User: The target is a DUF302 domain-containing protein from Alphaproteobacteria: MPDIKRLHSTYSFQDTVDKLRAALEGKGFTVFSVIDQRQAANSVGLDMPPTTLLIYGNPKGGTPLMLAAPDFALELPLKVLVREDKDKKVLVVFTPSTALDGRHGLPTGLAAKLGGAELVIVAAVGAKY

The starting antibody Fv is: VH: QVQLQQSRAELARPGASVKMSCKASGYNLKKKFTQWVKQRPGQALEWIGYIFAALDMVKNNQKFKDKATLTADKSSSTAYMQLSSLTSDDSAVYYCARDNMPLDYWGQGTTLTVSS VL: DIVLTQSPAILSVTPGDSVSLSCRASQSVGFGLHWYQQRSHESPRLLITYADILESGIPSRFSGNGSGTDFTLNINSVETEDFGMYFCQQDILLPITFGGGTKLEIK

Where does it sit?

Advisor: It is modelled against helical stretches spanning target K19 to K27, K60 to P64, and A112 to A124, plus neighboring loops. Every structure and binding verdict here comes from computation, not experiment. Numbering is sequential along each chain. Antibody residues carry VH or VL, and the rest are the target's.

User: What happens with VH F to N at position 33 and VL Y to E at position 50?

Advisor: The pair is predicted to destabilize the complex severely, so the parent sequence stays. In the parent, VH F33 lies against G26 and K27, while VL Y50 grazes K113 and G115. Trading both rings for smaller polar groups may remove useful surface, but the design has no reliable pose to show which matters.

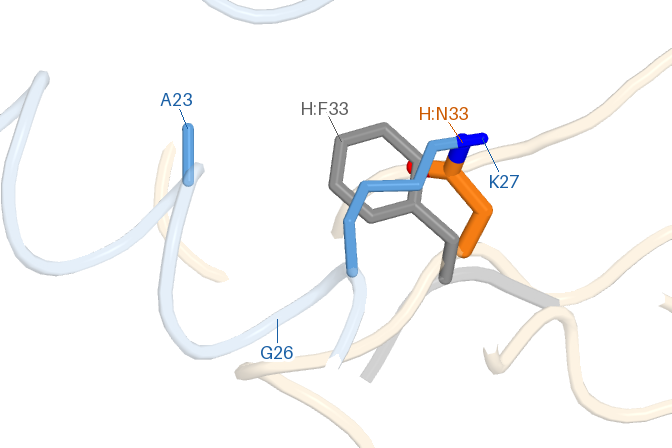
VH F to N at position 33, overlaid on the parent's pose near A23, G26 and K27, with the old side chain gray, the new one orange and the target blue. Dashes in these pictures mark polar contacts in a single prediction; the description keeps to bonds found in a majority of the models.

User: And VL F to Q at position 31 with VL D to E at position 91?

Advisor: This is expected to help, and it becomes the parent sequence. VL F31 rests on L110, A112 and K113, whereas glutamine hydrogen-bonds to K113. VL D91 only brushes L119, but glutamate, one carbon longer, reaches K27 for a salt bridge. VL Y50 and VL I53 also gain packing on K113. Polar partners seem to suit these lysines, though the credit can't be divided.

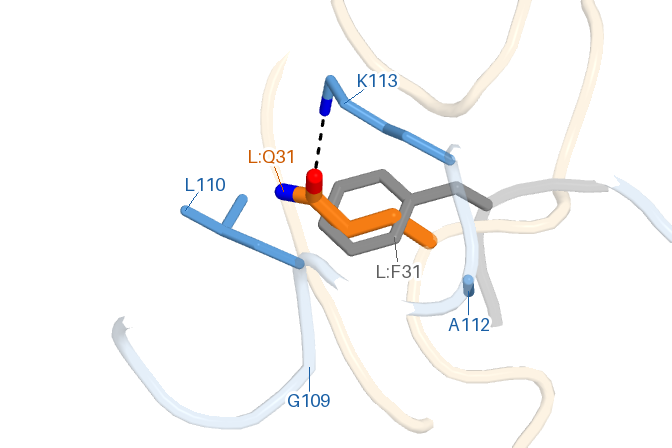
VL F to Q at position 31, with G109, L110, A112 and K113.

User: What about VH M to K at position 57?

Advisor: Predicted stability is about unchanged, and the mutation isn't kept. Methionine covers A123 and A124. Lysine still leans on A123 and hydrogen-bonds to its backbone and to Y11, perhaps offsetting the lost A124 contact.

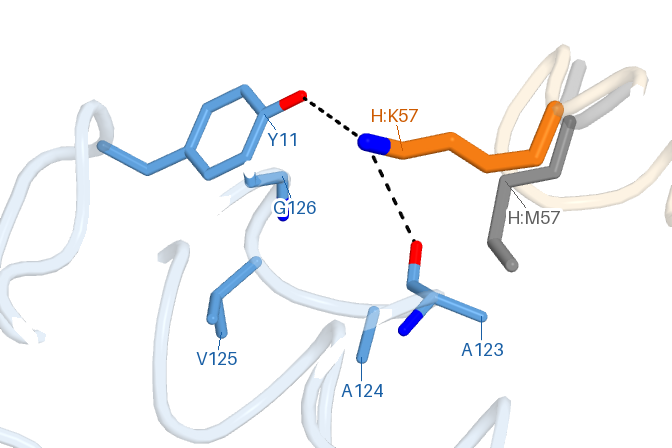
VH M to K at position 57, with Y11 and A123 to G126.

User: How about VH F to R at position 33 and VL E to K at position 55?

Advisor: These are expected to hurt badly and are dropped. The parent's VH F33 sits on A23, G26 and K27, and VL E55 forms a salt bridge with K60. No trustworthy pose emerges, but both mutations would put positive charge beside a target lysine, so repulsion is plausible.

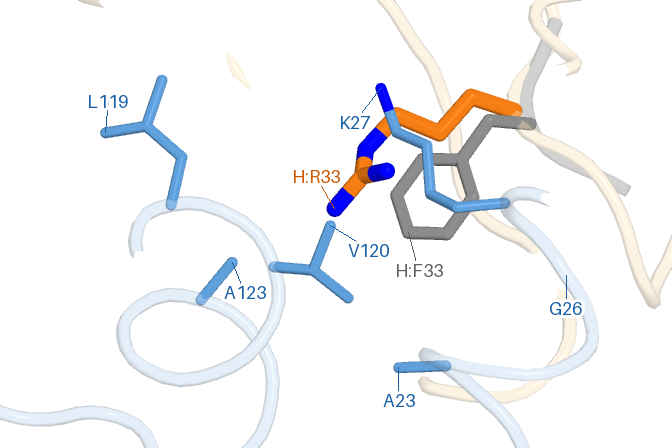
VH F to R at position 33, overlaid on the parent's pose near A23, G26, K27 and V120.

User: What does VH N to Q at position 100 do?

Advisor: It is expected neither to help nor to hurt, so the parent sequence stands. Both amides hydrogen-bond to the G28 backbone, and the extra length appears to be tolerated here.

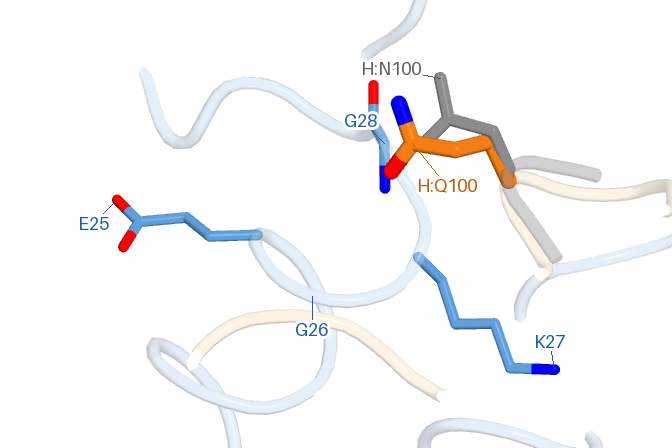
VH N to Q at position 100, with E25 to G28.

User: And VH F to Y at position 33 with VH M to F at position 101?

Advisor: The design is predicted to destabilize the complex and is set aside. Tyrosine keeps G26 and K27 but loses A23. VH M101 reaches K27, F29, G115 and G116, while phenylalanine retains only K27 and G116. The added hydroxyl or the rigid ring may fit poorly.

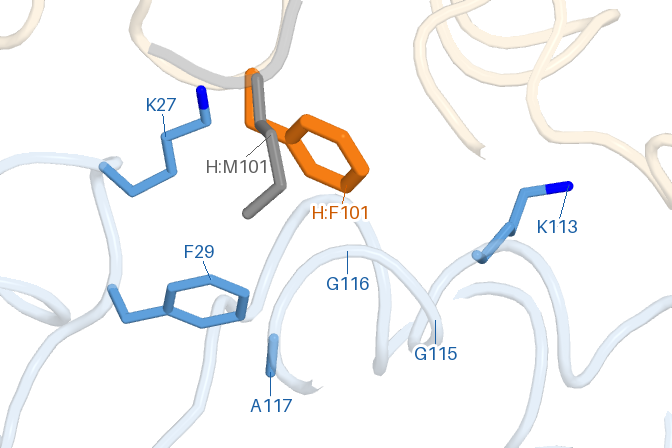
VH M to F at position 101, with K27, F29, G115 and G116.

User: What about VH L to G at position 55 and VL I to V at position 53?

Advisor: Together they are expected to hurt, so neither stays. VH L55 lies against K19 and A22, and glycine offers only a backbone hydrogen bond to K19. VL I53 presses on K113, whereas valine just skims it and K60. Both remove nonpolar surface, the likely cost.

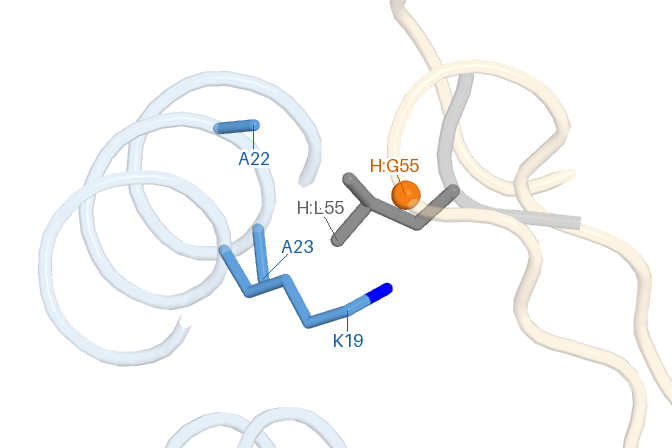
VH L to G at position 55, with K19, A22 and A23.

User: How does VH M to L at position 101 fare with VL Q to H at position 31?

Advisor: No real change in stability is predicted, and the parent sequence is retained. Leucine keeps methionine's contacts with K27, F29 and G116 but misses G115. Histidine swaps glutamine's K113 hydrogen bond for one to the G109 backbone, while resting on K113. These look like even trades, though opposing effects could cancel.

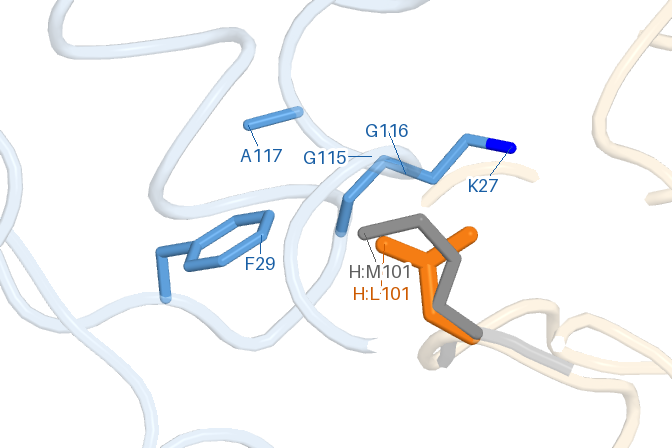
VH M to L at position 101, with K27, F29, G115 and G116.

User: And VH K to I at position 32 with VL I to H at position 92?

Advisor: These are predicted to destabilize the complex and aren't adopted. VH K32 lies over G26 and hydrogen-bonds to the E25 backbone. Isoleucine's side chain can't make that bond and hardly reaches G26. VL position 92 only grazes L119 either way, so the lysine's loss is the likelier cause.

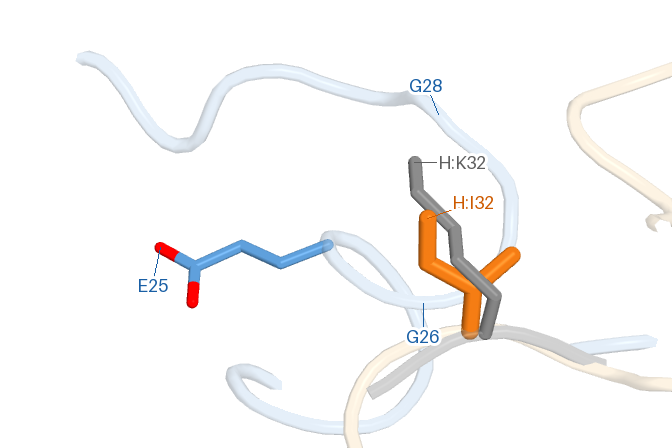
VH K to I at position 32, with E25, G26 and G28.

User: What happens with VL G to L at position 32?

Advisor: The mutation is predicted to stabilize the complex and joins the parent sequence. VL G32 scarcely meets A112, while leucine settles onto G115 and G116. Glycines leave the backbone exposed, and leucine probably fills the space above them. VH M101 and VL Y50 give up G115, while VL Q31 gains A112 and VL I53 gains K60.

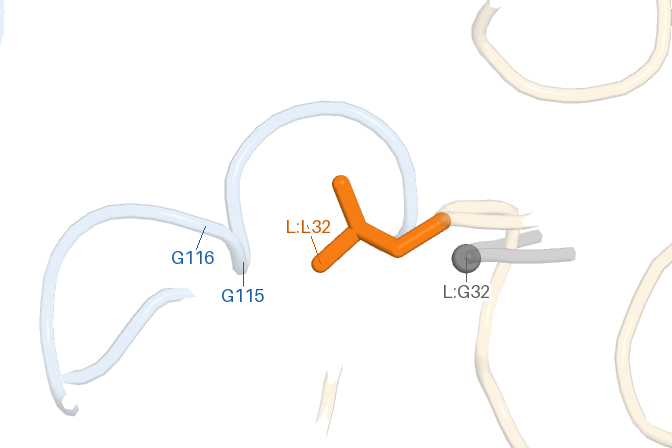
VL G to L at position 32, with G115 and G116.

User: What about VH F to V at position 33?

Advisor: It is expected to hurt, so phenylalanine stays. The ring spans A23, G26 and K27, but valine packs only against K27. A backbone hydrogen bond with G26 apparently can't replace that broad coverage.

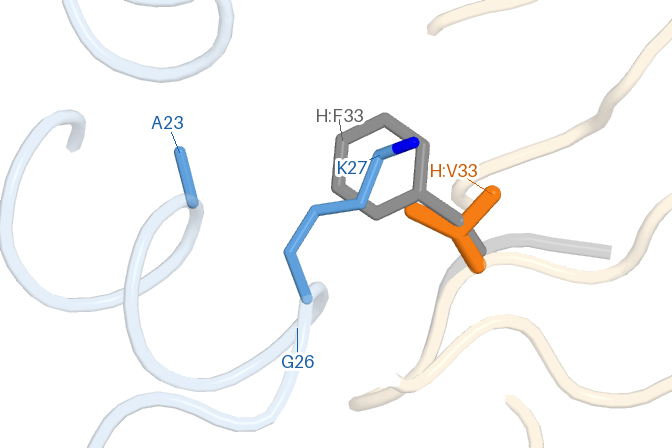
VH F to V at position 33, with A23, G26 and K27.

User: And VH L to Q at position 55 with VH M to H at position 101?

Advisor: The predictions have this pair destabilizing the complex, and it is discarded. Glutamine keeps leucine's K19 contact and hydrogen-bonds to that backbone, but loses A22. Histidine keeps G116 and trades methionine's K27 contact for F29. The salt bridge from VL E91 to K27 also disappears. Added polarity may suit these spots poorly.

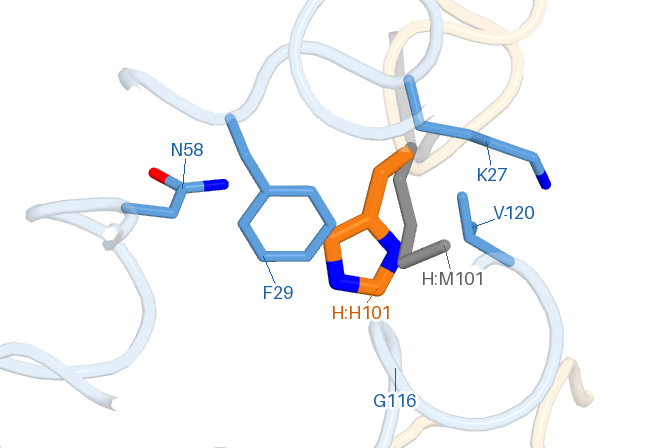
VH M to H at position 101, with K27, F29, N58 and G116.

User: How about VH L to I at position 55 and VL E to G at position 91?

Advisor: A large destabilization is predicted, leaving the parent sequence in place. There, VH L55 covers K19 and A22, and VL E91 pairs with K27. Glycine removes that charge and loosens the loop, which seems more disruptive than rebranching a leucine, but without a dependable pose this is only an inference.

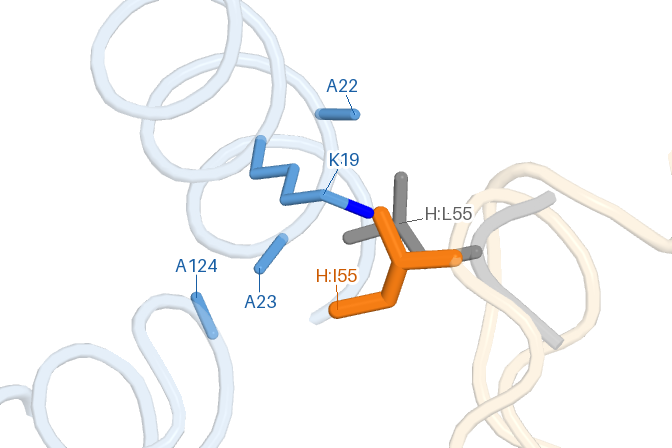
VH L to I at position 55, overlaid on the parent's pose near K19, A22, A23 and A124.

User: What do VH D to E at position 99 and VH N to Q at position 100 do?

Advisor: They are expected to hurt and aren't kept. Glutamate still touches K27 but loses aspartate's salt bridge, and glutamine loses asparagine's hydrogen bond to G28. Since VH Q100 alone is neutral in an earlier parent, the extra length at VH position 99, or at both together, is the probable cause.

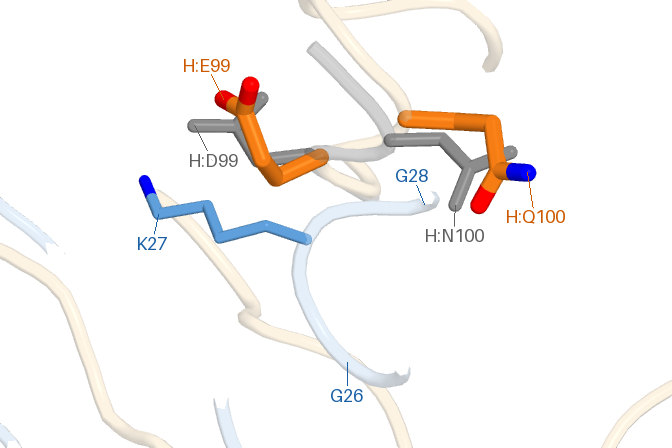
VH D to E at position 99 and VH N to Q at position 100, with G26, K27 and G28.

User: And VH M to L at position 101 with VH P to A at position 102?

Advisor: This design is predicted to stabilize the complex and becomes the parent sequence. VH M101 touches K27 and G116, whereas leucine lies against G28, F29 and N58 and makes a backbone-to-backbone hydrogen bond with K27. VH F33 gains V120, though VH N100 loses its G28 bond. VH position 102 makes no lasting contact either way, but removing proline may let the loop resettle. Neither mutation is tested alone.

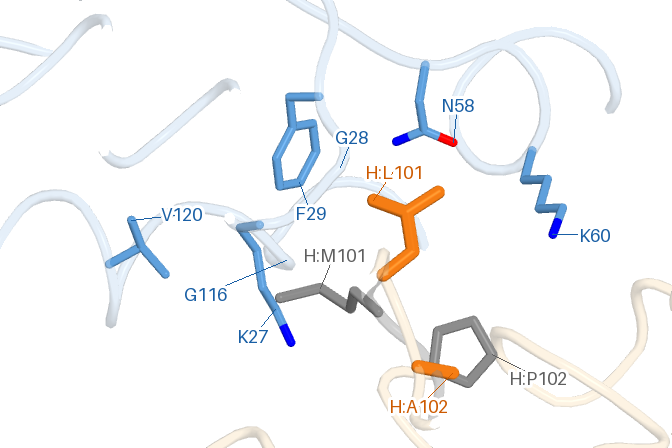
VH M to L at position 101 and VH P to A at position 102, with K27, G28, F29 and N58.

User: Which design is best overall?

Advisor: That last one, which is predicted to be far more stable than the starting complex and has a confidently modelled interface. It carries VH L101 and VH A102 with VL Q31, VL L32 and VL E91: VH: QVQLQQSRAELARPGASVKMSCKASGYNLKKKFTQWVKQRPGQALEWIGYIFAALDMVKNNQKFKDKATLTADKSSSTAYMQLSSLTSDDSAVYYCARDNLALDYWGQGTTLTVSS VL: DIVLTQSPAILSVTPGDSVSLSCRASQSVGQLLHWYQQRSHESPRLLITYADILESGIPSRFSGNGSGTDFTLNINSVETEDFGMYFCQQEILLPITFGGGTKLEIK

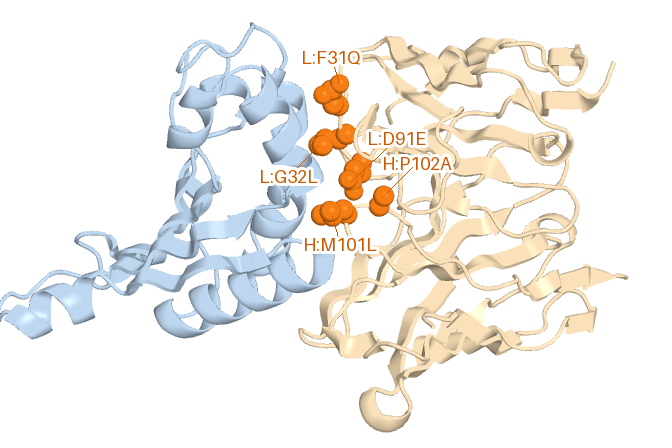
The final complex, with the target pale blue, the antibody pale orange and side chains that differ from the start as orange spheres.

User: What does this target want from a binder?

Advisor: The predictions favor acidic or polar partners for its lysines. K27 takes the short VH D99 and the longer VL E91, K60 takes VL E55, and K113 takes VL D52 and VL Q31. VH K32 supplies a hydrogen bond to the E25 backbone.

They also favor nonpolar cover on its small residues: VH F33 over A23 and G26, VH F52 and VH L55 around A22, and VL L32 over G115 and G116. VH L101, alongside VH A102, fits against G28 and F29. VH position 57 tolerates lysine, and VH position 100 tolerates glutamine as a lone change.

They disfavor shrinking VH F33. With less certainty, because those mutations come in pairs, they also disfavor positive charge facing the lysines, removing or lengthening the acids at K27, replacing VH K32 or VH L55, and aromatic rings at VH position 101.